Editing a minibinder against an Opisthorchis viverrini peptidase

The target is a peptidase A1 domain-containing protein from the liver fluke Opisthorchis viverrini, possibly just one domain of it. The binder has 94 residues. All structures and outcomes here are computed, with predicted complexes judged at their interface, and nothing is measured.

Target sequence: MDALQIGGIDLERIQFGLITHALNSHLLTEDADGFLGLGPQASRTNFERTFMDYMADQKLFGCRRFGFIFNNGVEGAGYIAFGNDVETHIKGELVFVDSTSVTNWQTELTKIMVGEHTVYVGARATLFDTLYKSVVLPSEVAKKINELLEPTGSVGPFTVMDCEMKQGLPDITFAFGSTQLVLKSHQYLARIEKDGRDYCVNIFAEADPTAFPSAIMGMSFISKFDTLFDLDLMRIGFASLGR

Starting design: GKKKRRVVVPIVFESDANEEAVESIFDAAKAALKQFGKDNGLDMKLKSKLEKDDNEYTLTFDLEFDTDDDDDDWTDDMLQEIMSALAQLLIGRN

Modelled complex:
Amino acid sequence: MDALQIGGIDLERIQFGLITHALNSHLLTEDADGFLGLGPQASRTNFERTFMDYMADQKLFGCRRFGFIFNNGVEGAGYIAFGNDVETHIKGELVFVDSTSVTNWQTELTKIMVGEHTVYVGARATLFDTLYKSVVLPSEVAKKINELLEPTGSVGPFTVMDCEMKQGLPDITFAFGSTQLVLKSHQYLARIEKDGRDYCVNIFAEADPTAFPSAIMGMSFISKFDTLFDLDLMRIGFASLGR
Amino acid sequence: GKKKRRVVVPIVFESDANEEAVESIFDAAKAALKQFGKDNGLDMKLKSKLEKDDNEYTLTFDLEFDTDDDDDDWTDDMLQEIMSALAQLLIGRN
């Protein structure tokens, strides 16, 4: 579609991401291409305007909140909601993580537990960023998590798991100050295909120390909750899917 | 053998916008999803619907796929790819 001049909205600057879905690939990719951030407007480039920016400039909606809703009882269904009524689509109880930044959805990761084992205590700057697919962690932390999950091997950058044993794998808890978010094994395991073979892997990736000073909670983390991004209070709400 | 899998994404918002402006966004999202399917070689059928009730718009994208991938998580993974792609169009940042 050519969207140069439709309804007074310049759509040429809105680009659909070319996040290529590799066949039999999940949210994990080695070749992420595209930097789609859901960050506050102040961090955006001056050459690209979003739908939210265009709609706000045209006074088409006053969007101070948005959310992703997966807990709706229908397999393969997910809502994207904008506006003051986002909470009406979220069934679970919301817990909140405050952003420490006005330019990014950023917070401090203070603790990680694998089952009852503490693998990280500190204050690591952490981004919630839908452009990234993996959960990106400091290398020593990612390695420690993987040691505790008893992997069966590796394929490329991915740690191979036995998905038939997921009932015996522990919950993983991420603390952001006083707020804890928990992933169950079925939520941190994923399937990929490589060279005609299927593998079960986990969603944790080692940070490139030269490129990623922050930890990143990518879409593979965010999508395991119903979420509310609140630009008025600069915080993110998370609700368990109950499964 | 090929399996039928389905992904449905409603996009919901309130707006005082005239319907023509919202239709422009709806058409852009529809075109982008068709291109996504084409670029990734997906056997995909797209149905879409624009609804308005008072000031609340619902743009629904209903995608049906024929796939030979027997991964149990395929539908959820595709849902997340579609939602990420739509979020880039709607919220995105470069």

The binder's first strand lies along a target strand, with V8, P10 and V12 making backbone hydrogen bonds across target G76 to F82. Its second helix sets L79, M83, A87, L90 and I91 against a hydrophobic patch that includes target F66, F68, F70, I80 and F82. Each mutant edits the best binder so far, called the parent, and is compared with it.

Mutant 1 combines A17→Q, D39→Q, Q88→V and L90→R. In the parent, A17 rests on target L60, D39 has no steady partner, Q88 grazes target Q15, F16 and L18, and L90 packs against target F51 and F82. The set is computed to be strongly unfavorable. Q17 keeps its contact, Q39 brushes target F16 and V88 meets target L131, while R90 turns to the backbone of target G34. Putting a charge where leucine met aromatic rings is a plausible cost, though no edit is isolated.

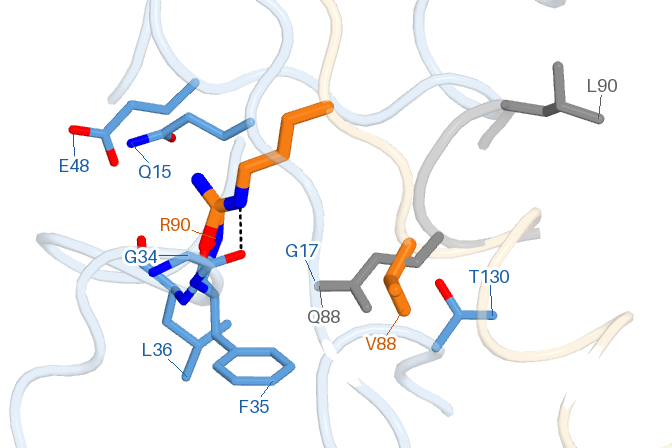
L90→R and Q88→V near target G34, F35 and T130, with old side chains gray, new ones orange and target residues blue. Dashes in these pictures mark polar contacts in a single prediction; a bond that most other predictions lack is treated as absent in the text.

Mutant 2 makes D70→P at a loop position with no lasting target contact. The edit is computed to be neutral, and the parent stays. Proline finds no partner either, which probably explains the tolerance.

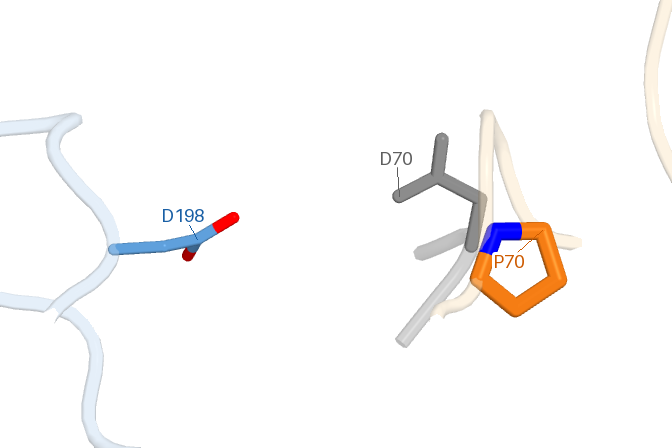
D70→P beside target D198.

Mutant 3 pairs L79→I with L89→F in the second helix. L79 lies against target F70, G76, A77 and G78, and L89 against target I14. Together they are computed to be strongly unfavorable. I79 no longer reaches target G78, and F89 moves to target I19. Isoleucine branches close to the backbone and may suit this helical site less well, but the phenylalanine could also be responsible.

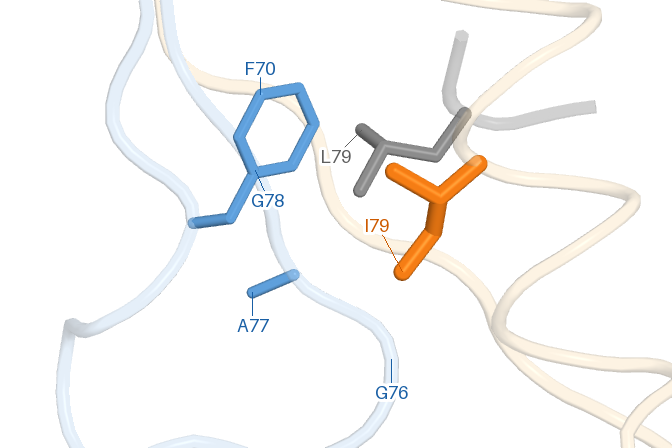
L79→I with target F70, G76, A77 and G78.

Mutant 4 changes only P10→A. This strand proline packs on target Y79 and hydrogen-bonds to the backbone of target I80. The edit is computed to be favorable, and this mutant becomes the parent. A10 gives up the ring contact but bonds to the backbones of both target G78 and I80. Proline lacks an amide hydrogen, so supplying one likely improves the pairing of the strands.

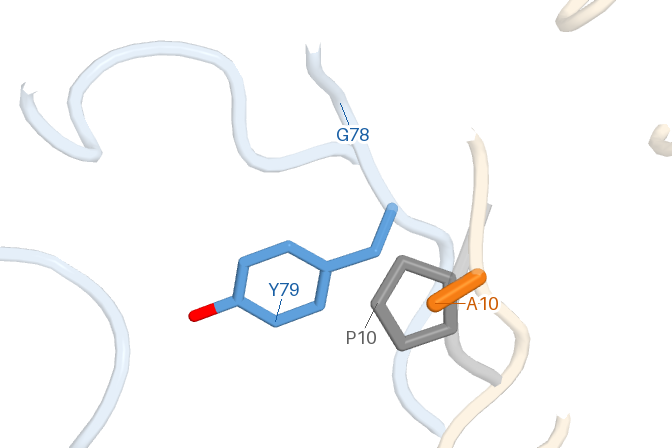
P10→A next to target G78 and Y79.

Mutant 5 brings Q80→E, M83→F, L89→K and R93→Y. Q80 hydrogen-bonds to target S223, M83 sits among target F68, F70, G78, Y79 and I80, L89 now has no steady partner, and R93 touches target L131 and forms a salt bridge with target D129. The combination is computed to be unfavorable. E80 pairs with target K224 and F83 additionally reaches target M219, while K89 and Y93 only skim the surface. Phenylalanine might be too rigid for methionine's site, but the contacts do not settle the cause.

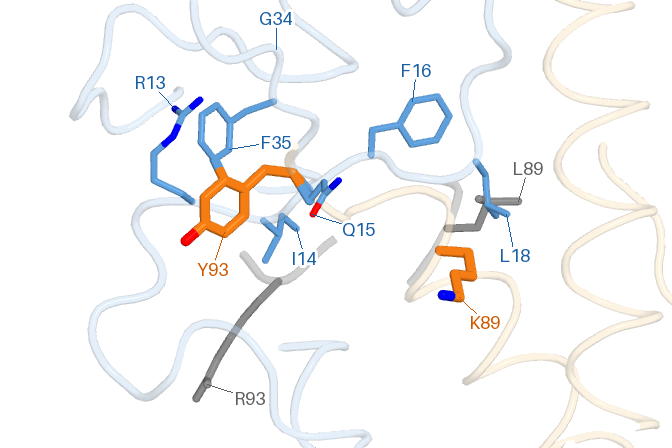
R93→Y and L89→K near target R13, F16 and G34.

Mutant 6 joins D71→N and Q88→K. The loop's D71 forms a salt bridge with target R191, while Q88 leans on target L131 and bonds to the backbone of target T130. This pair is computed to be favorable, and both edits are carried forward. N71 still lies against target R191 and K88 against target L131, but both polar links are gone, as is a bridge from binder D69 to target R191. The contacts do not explain the gain.

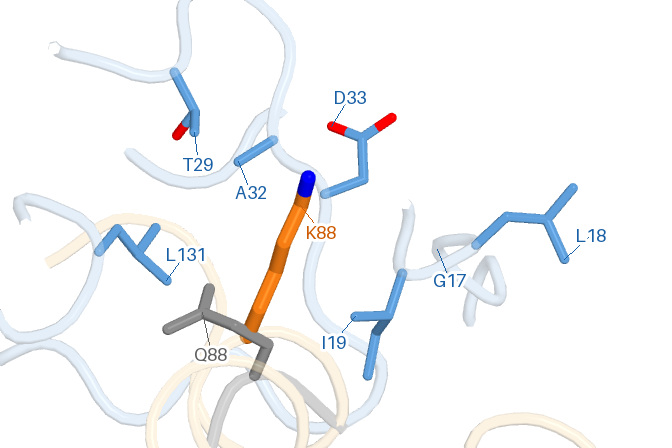
Q88→K with target L18, D33 and L131.

Mutant 7 carries S24→T and K88→R. S24, in the first helix, touches target L4, and K88 rests on target L131. The computed effect is neutral, so the parent is kept. T24 loses its contact, while R88 stays on target L131, suggesting that either long, basic side chain can serve here.

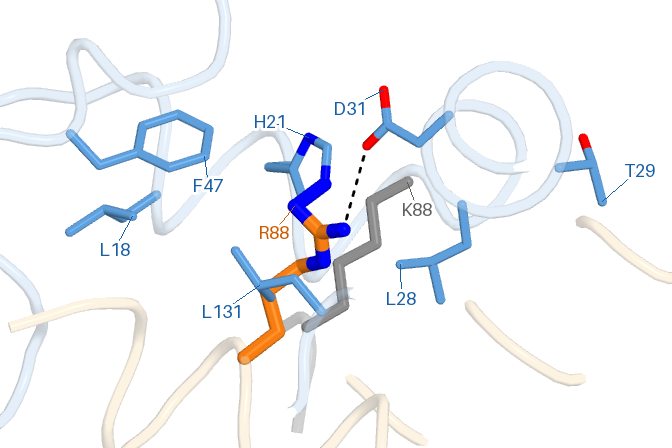
K88→R among target L18, D31 and L131.

Mutant 8 makes V12→E, A21→V, I91→V and G92→S. The strand's V12 packs on target Y79 and A81, A21 touches target I6, I91 meets target F66 and F68, and G92 has no regular partner. These edits are computed to be unfavorable. E12 keeps its contacts and bonds to target H89, which binder E56 releases. V21 moves to target L60, and S92 stays free. The shorter V91 leaves both aromatic rings, one possible source of the loss.

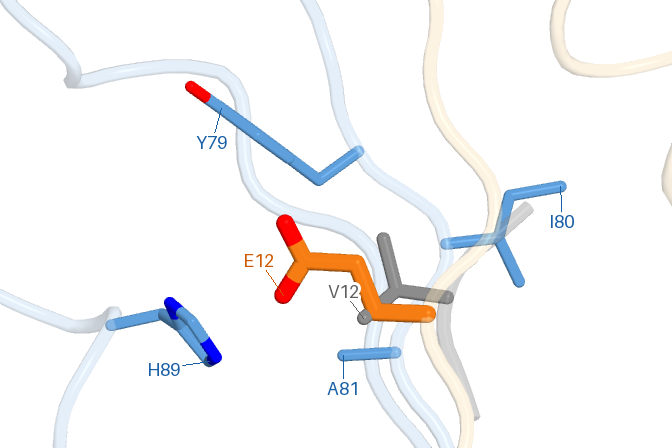
V12→E with target Y79, I80, A81 and H89.

Mutant 9 has the single edit E56→P, in the third strand. The glutamate hydrogen-bonds to target H89 and sits near the like charge of target D85. Proline here is computed to be unfavorable. It makes no steady contact, and binder E14 loses its bond to the backbone of target D85. The lost bonds, or proline's disturbance of the strand, probably outweigh any relief from repulsion.

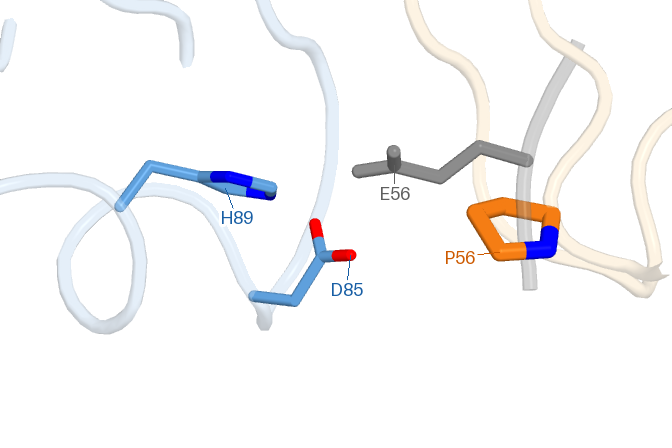
E56→P near target D85 and H89.

Mutant 10 combines K88→R, where lysine leans on target L131, with G92→R, where glycine has no partner just past the second helix. The result is computed to be unfavorable. R88 keeps the contact and R92 just brushes target L36, but binder I91 leaves target F66 and F68. Since K88→R was part of neutral mutant 7, suspicion falls on position 92, where glycine may allow a turn that keeps I91 seated.

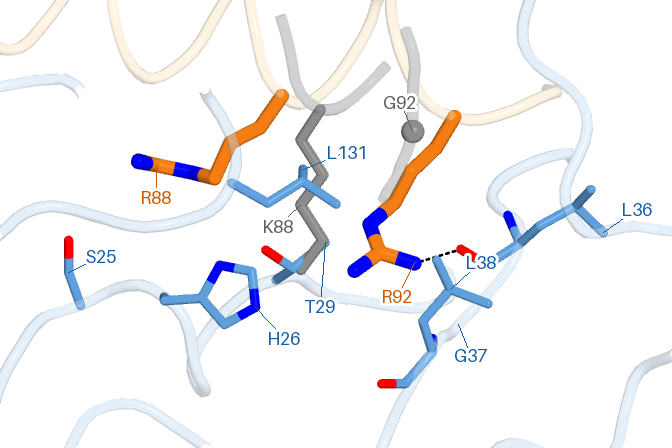
K88→R and G92→R with target T29, L36 and L131.

Mutant 11 introduces E14→Q, L79→I, L86→M and L90→I. E14 lies along target G83, N84 and the like-charged D85. L79 packs on target F70, G76 and A77, L86 grazes target I80, and L90 meets target F82. The group is computed to be strongly unfavorable. Q14 sheds the repulsion and bonds to the backbone of target F82, but lets go of target D85. I79 and M86 keep their partners, and I90 adds target F51. Contacts hardly explain so large a drop, though the isoleucines may strain the helix.

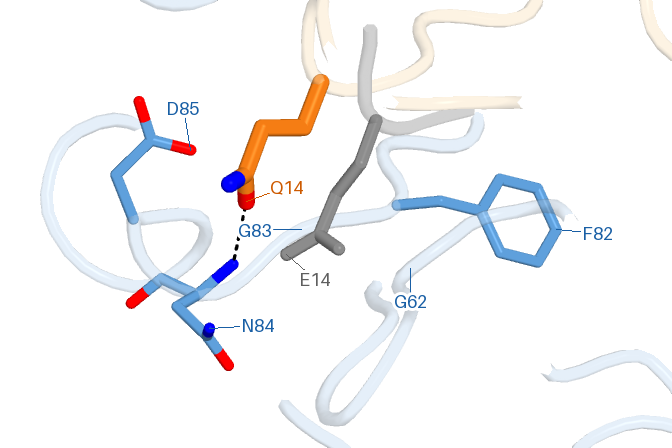
E14→Q along target F82, G83, N84 and D85.

Mutant 12 pairs I25→F with L90→F. I25, in the first helix, packs on target F51, and L90 on target F82. These edits are computed to be strongly unfavorable. F25 loses its contact, and although F90 spreads over target F51, I80 and F82, binder I91 comes off target F66 and F68. The larger rings may displace their neighbors, so touching more residues need not mean fitting better.

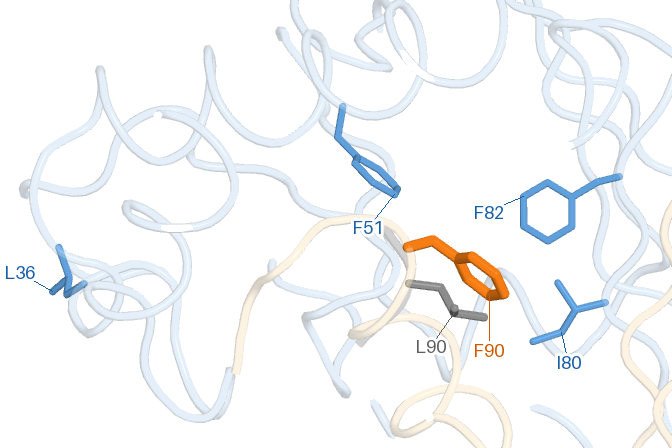
L90→F among target L36, F51, I80 and F82.

Mutant 13 makes R93→S near the binder's end, where arginine rests on target L131. The change is computed to be neutral and is not kept. S93 only grazes target D31 and G34, so the arginine's contact appears to contribute little.

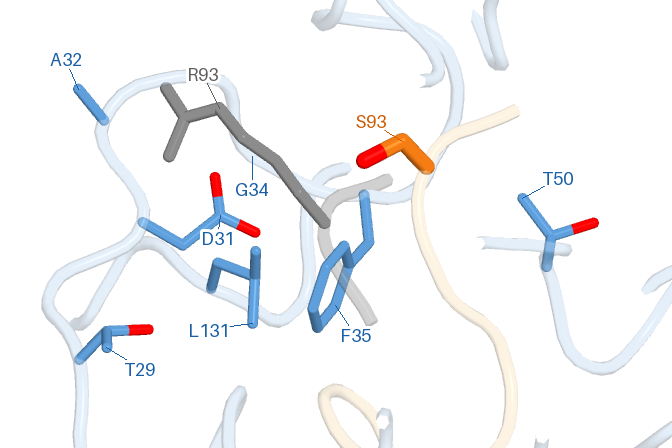
R93→S near target D31, G34 and L131.

Mutant 14 combines A28→G and A87→I. A28, in the first helix, has no steady partner, and A87 faces target F68. The pair is computed to be neutral, leaving the parent in place. G28 stays out of contact, while I87 also reaches target I80, T130 and M219. There seems to be room at position 87, though glycine's cost to a helix could mask a benefit.

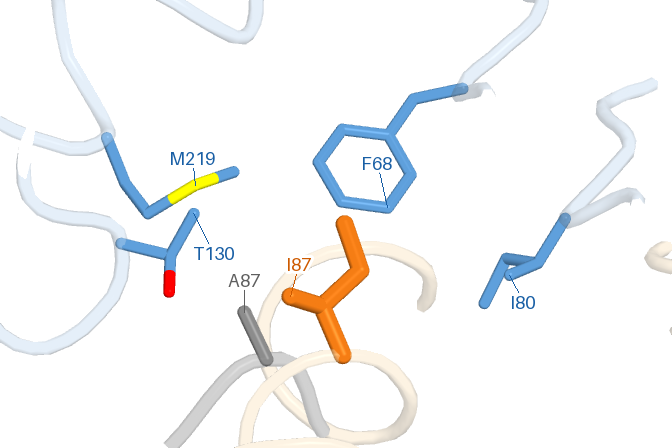
A87→I with target F68, I80, T130 and M219.

Mutant 15 brings K88→D and I91→R. K88 lies on target L131, and I91 on target F66 and F68. The outcome is computed to be unfavorable. D88 makes only glancing contact, and R91 swings to target L36 and L131, forming a salt bridge with target D129. That bridge apparently fails to repay the packing lost at both positions.

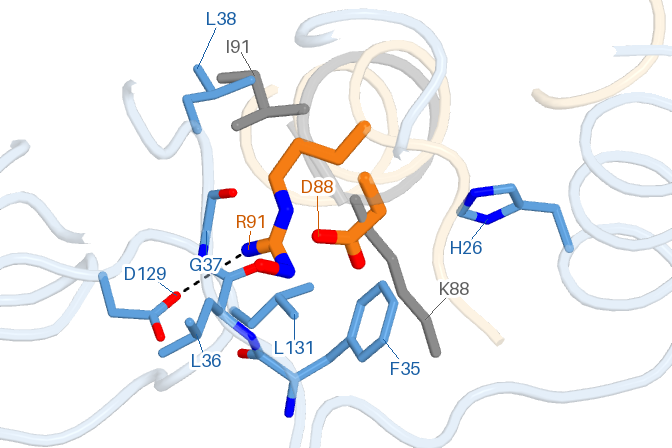
I91→R and K88→D with target L36, D129 and L131.

Mutant 16 makes A10→G, V12→I, F36→W and E81→D. A10 and V12 pair with the target strand, with V12 also packing on target Y79 and A81. F36 grazes target I19, and E81 touches target L23 and forms a salt bridge with target K133. The set is computed to be favorable, and all four edits pass to the new parent. G10 keeps the backbone bonds, I12 extends to target H89, and W36 has no steady contact. D81 retains the bridge, which binder D77 joins, while binder I91 loses target F68. Fuller strand packing and added charge pairing may help, but no single edit can be credited.

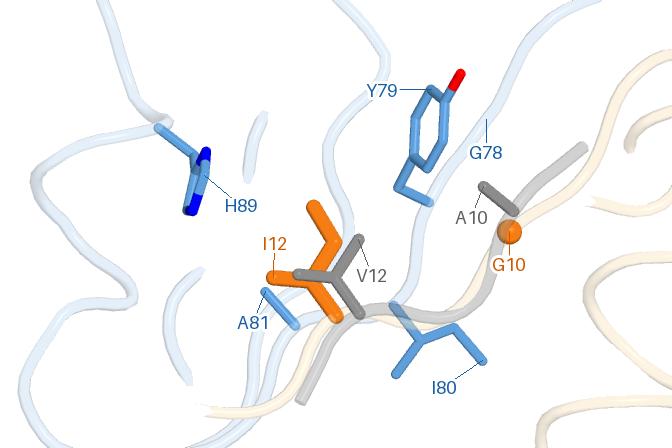
V12→I and A10→G along target G78 to A81 and H89.

Mutant 17 joins L79→I and G92→V. L79 packs on target F70, G76 and A77, while G92 has no steady partner. The pair is computed to be unfavorable. I79 keeps the same neighbors and V92 meets target F16 and L36, but binder N71 and D73 no longer pack on target R191 as the pose shifts. Both positions were also edited in earlier unfavorable mutants, so either could be the cause.

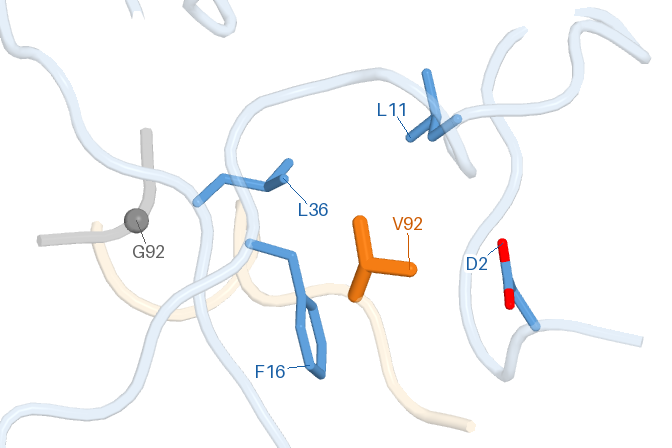
G92→V near target L11, F16 and L36.

The best design is mutant 16, which differs from the start by P10→G, V12→I, F36→W, D71→N, E81→D and Q88→K. It is computed to be far more favorable than the starting design, and its interface is predicted with confidence.

Final design: GKKKRRVVVGIIFESDANEEAVESIFDAAKAALKQWGKDNGLDMKLKSKLEKDDNEYTLTFDLEFDTDDDNDDWTDDMLQDIMSALAKLLIGRN

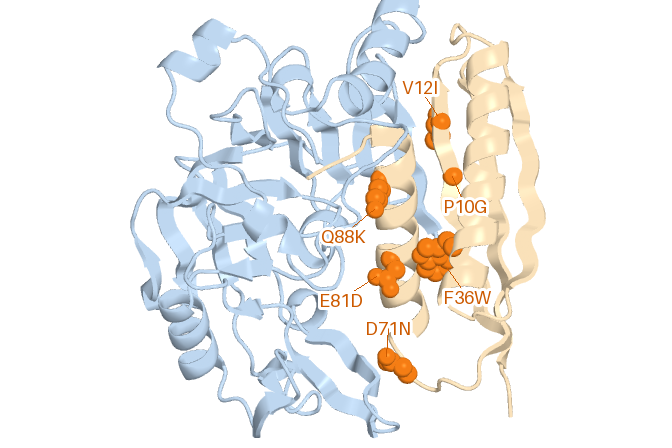
The final complex, with the target pale blue, the binder pale orange and side chains that differ from the start as orange spheres.

For this target, the predictions favor a binder strand that pairs with target G76 to F82 through binder positions 8, 10 and 12. Position 10 does best with a small residue that has an amide hydrogen, and the best design has isoleucine at 12, against target Y79, A81 and H89. Glutamate at binder 56, bonded to target H89, is preferred to proline.

The predictions also favor keeping binder L79, M83, L90 and I91 on the hydrophobic patch of target F66, F68, F70, I80 and F82. Every mutant that altered one of these, or binder G92, fares worse, although always alongside other edits. Around the rim, the favored design has acidic residues at 77 and 81 facing target K133, a long basic side chain at 88 on target L131, and asparagine at 71 on target R191. Binder positions 70, 87 and 93 appear more forgiving. The changes to avoid, on these predictions, are proline in the interface strands, charge at 90 or 91, and isoleucine or phenylalanine in place of the leucines on the patch, even when new contacts appear.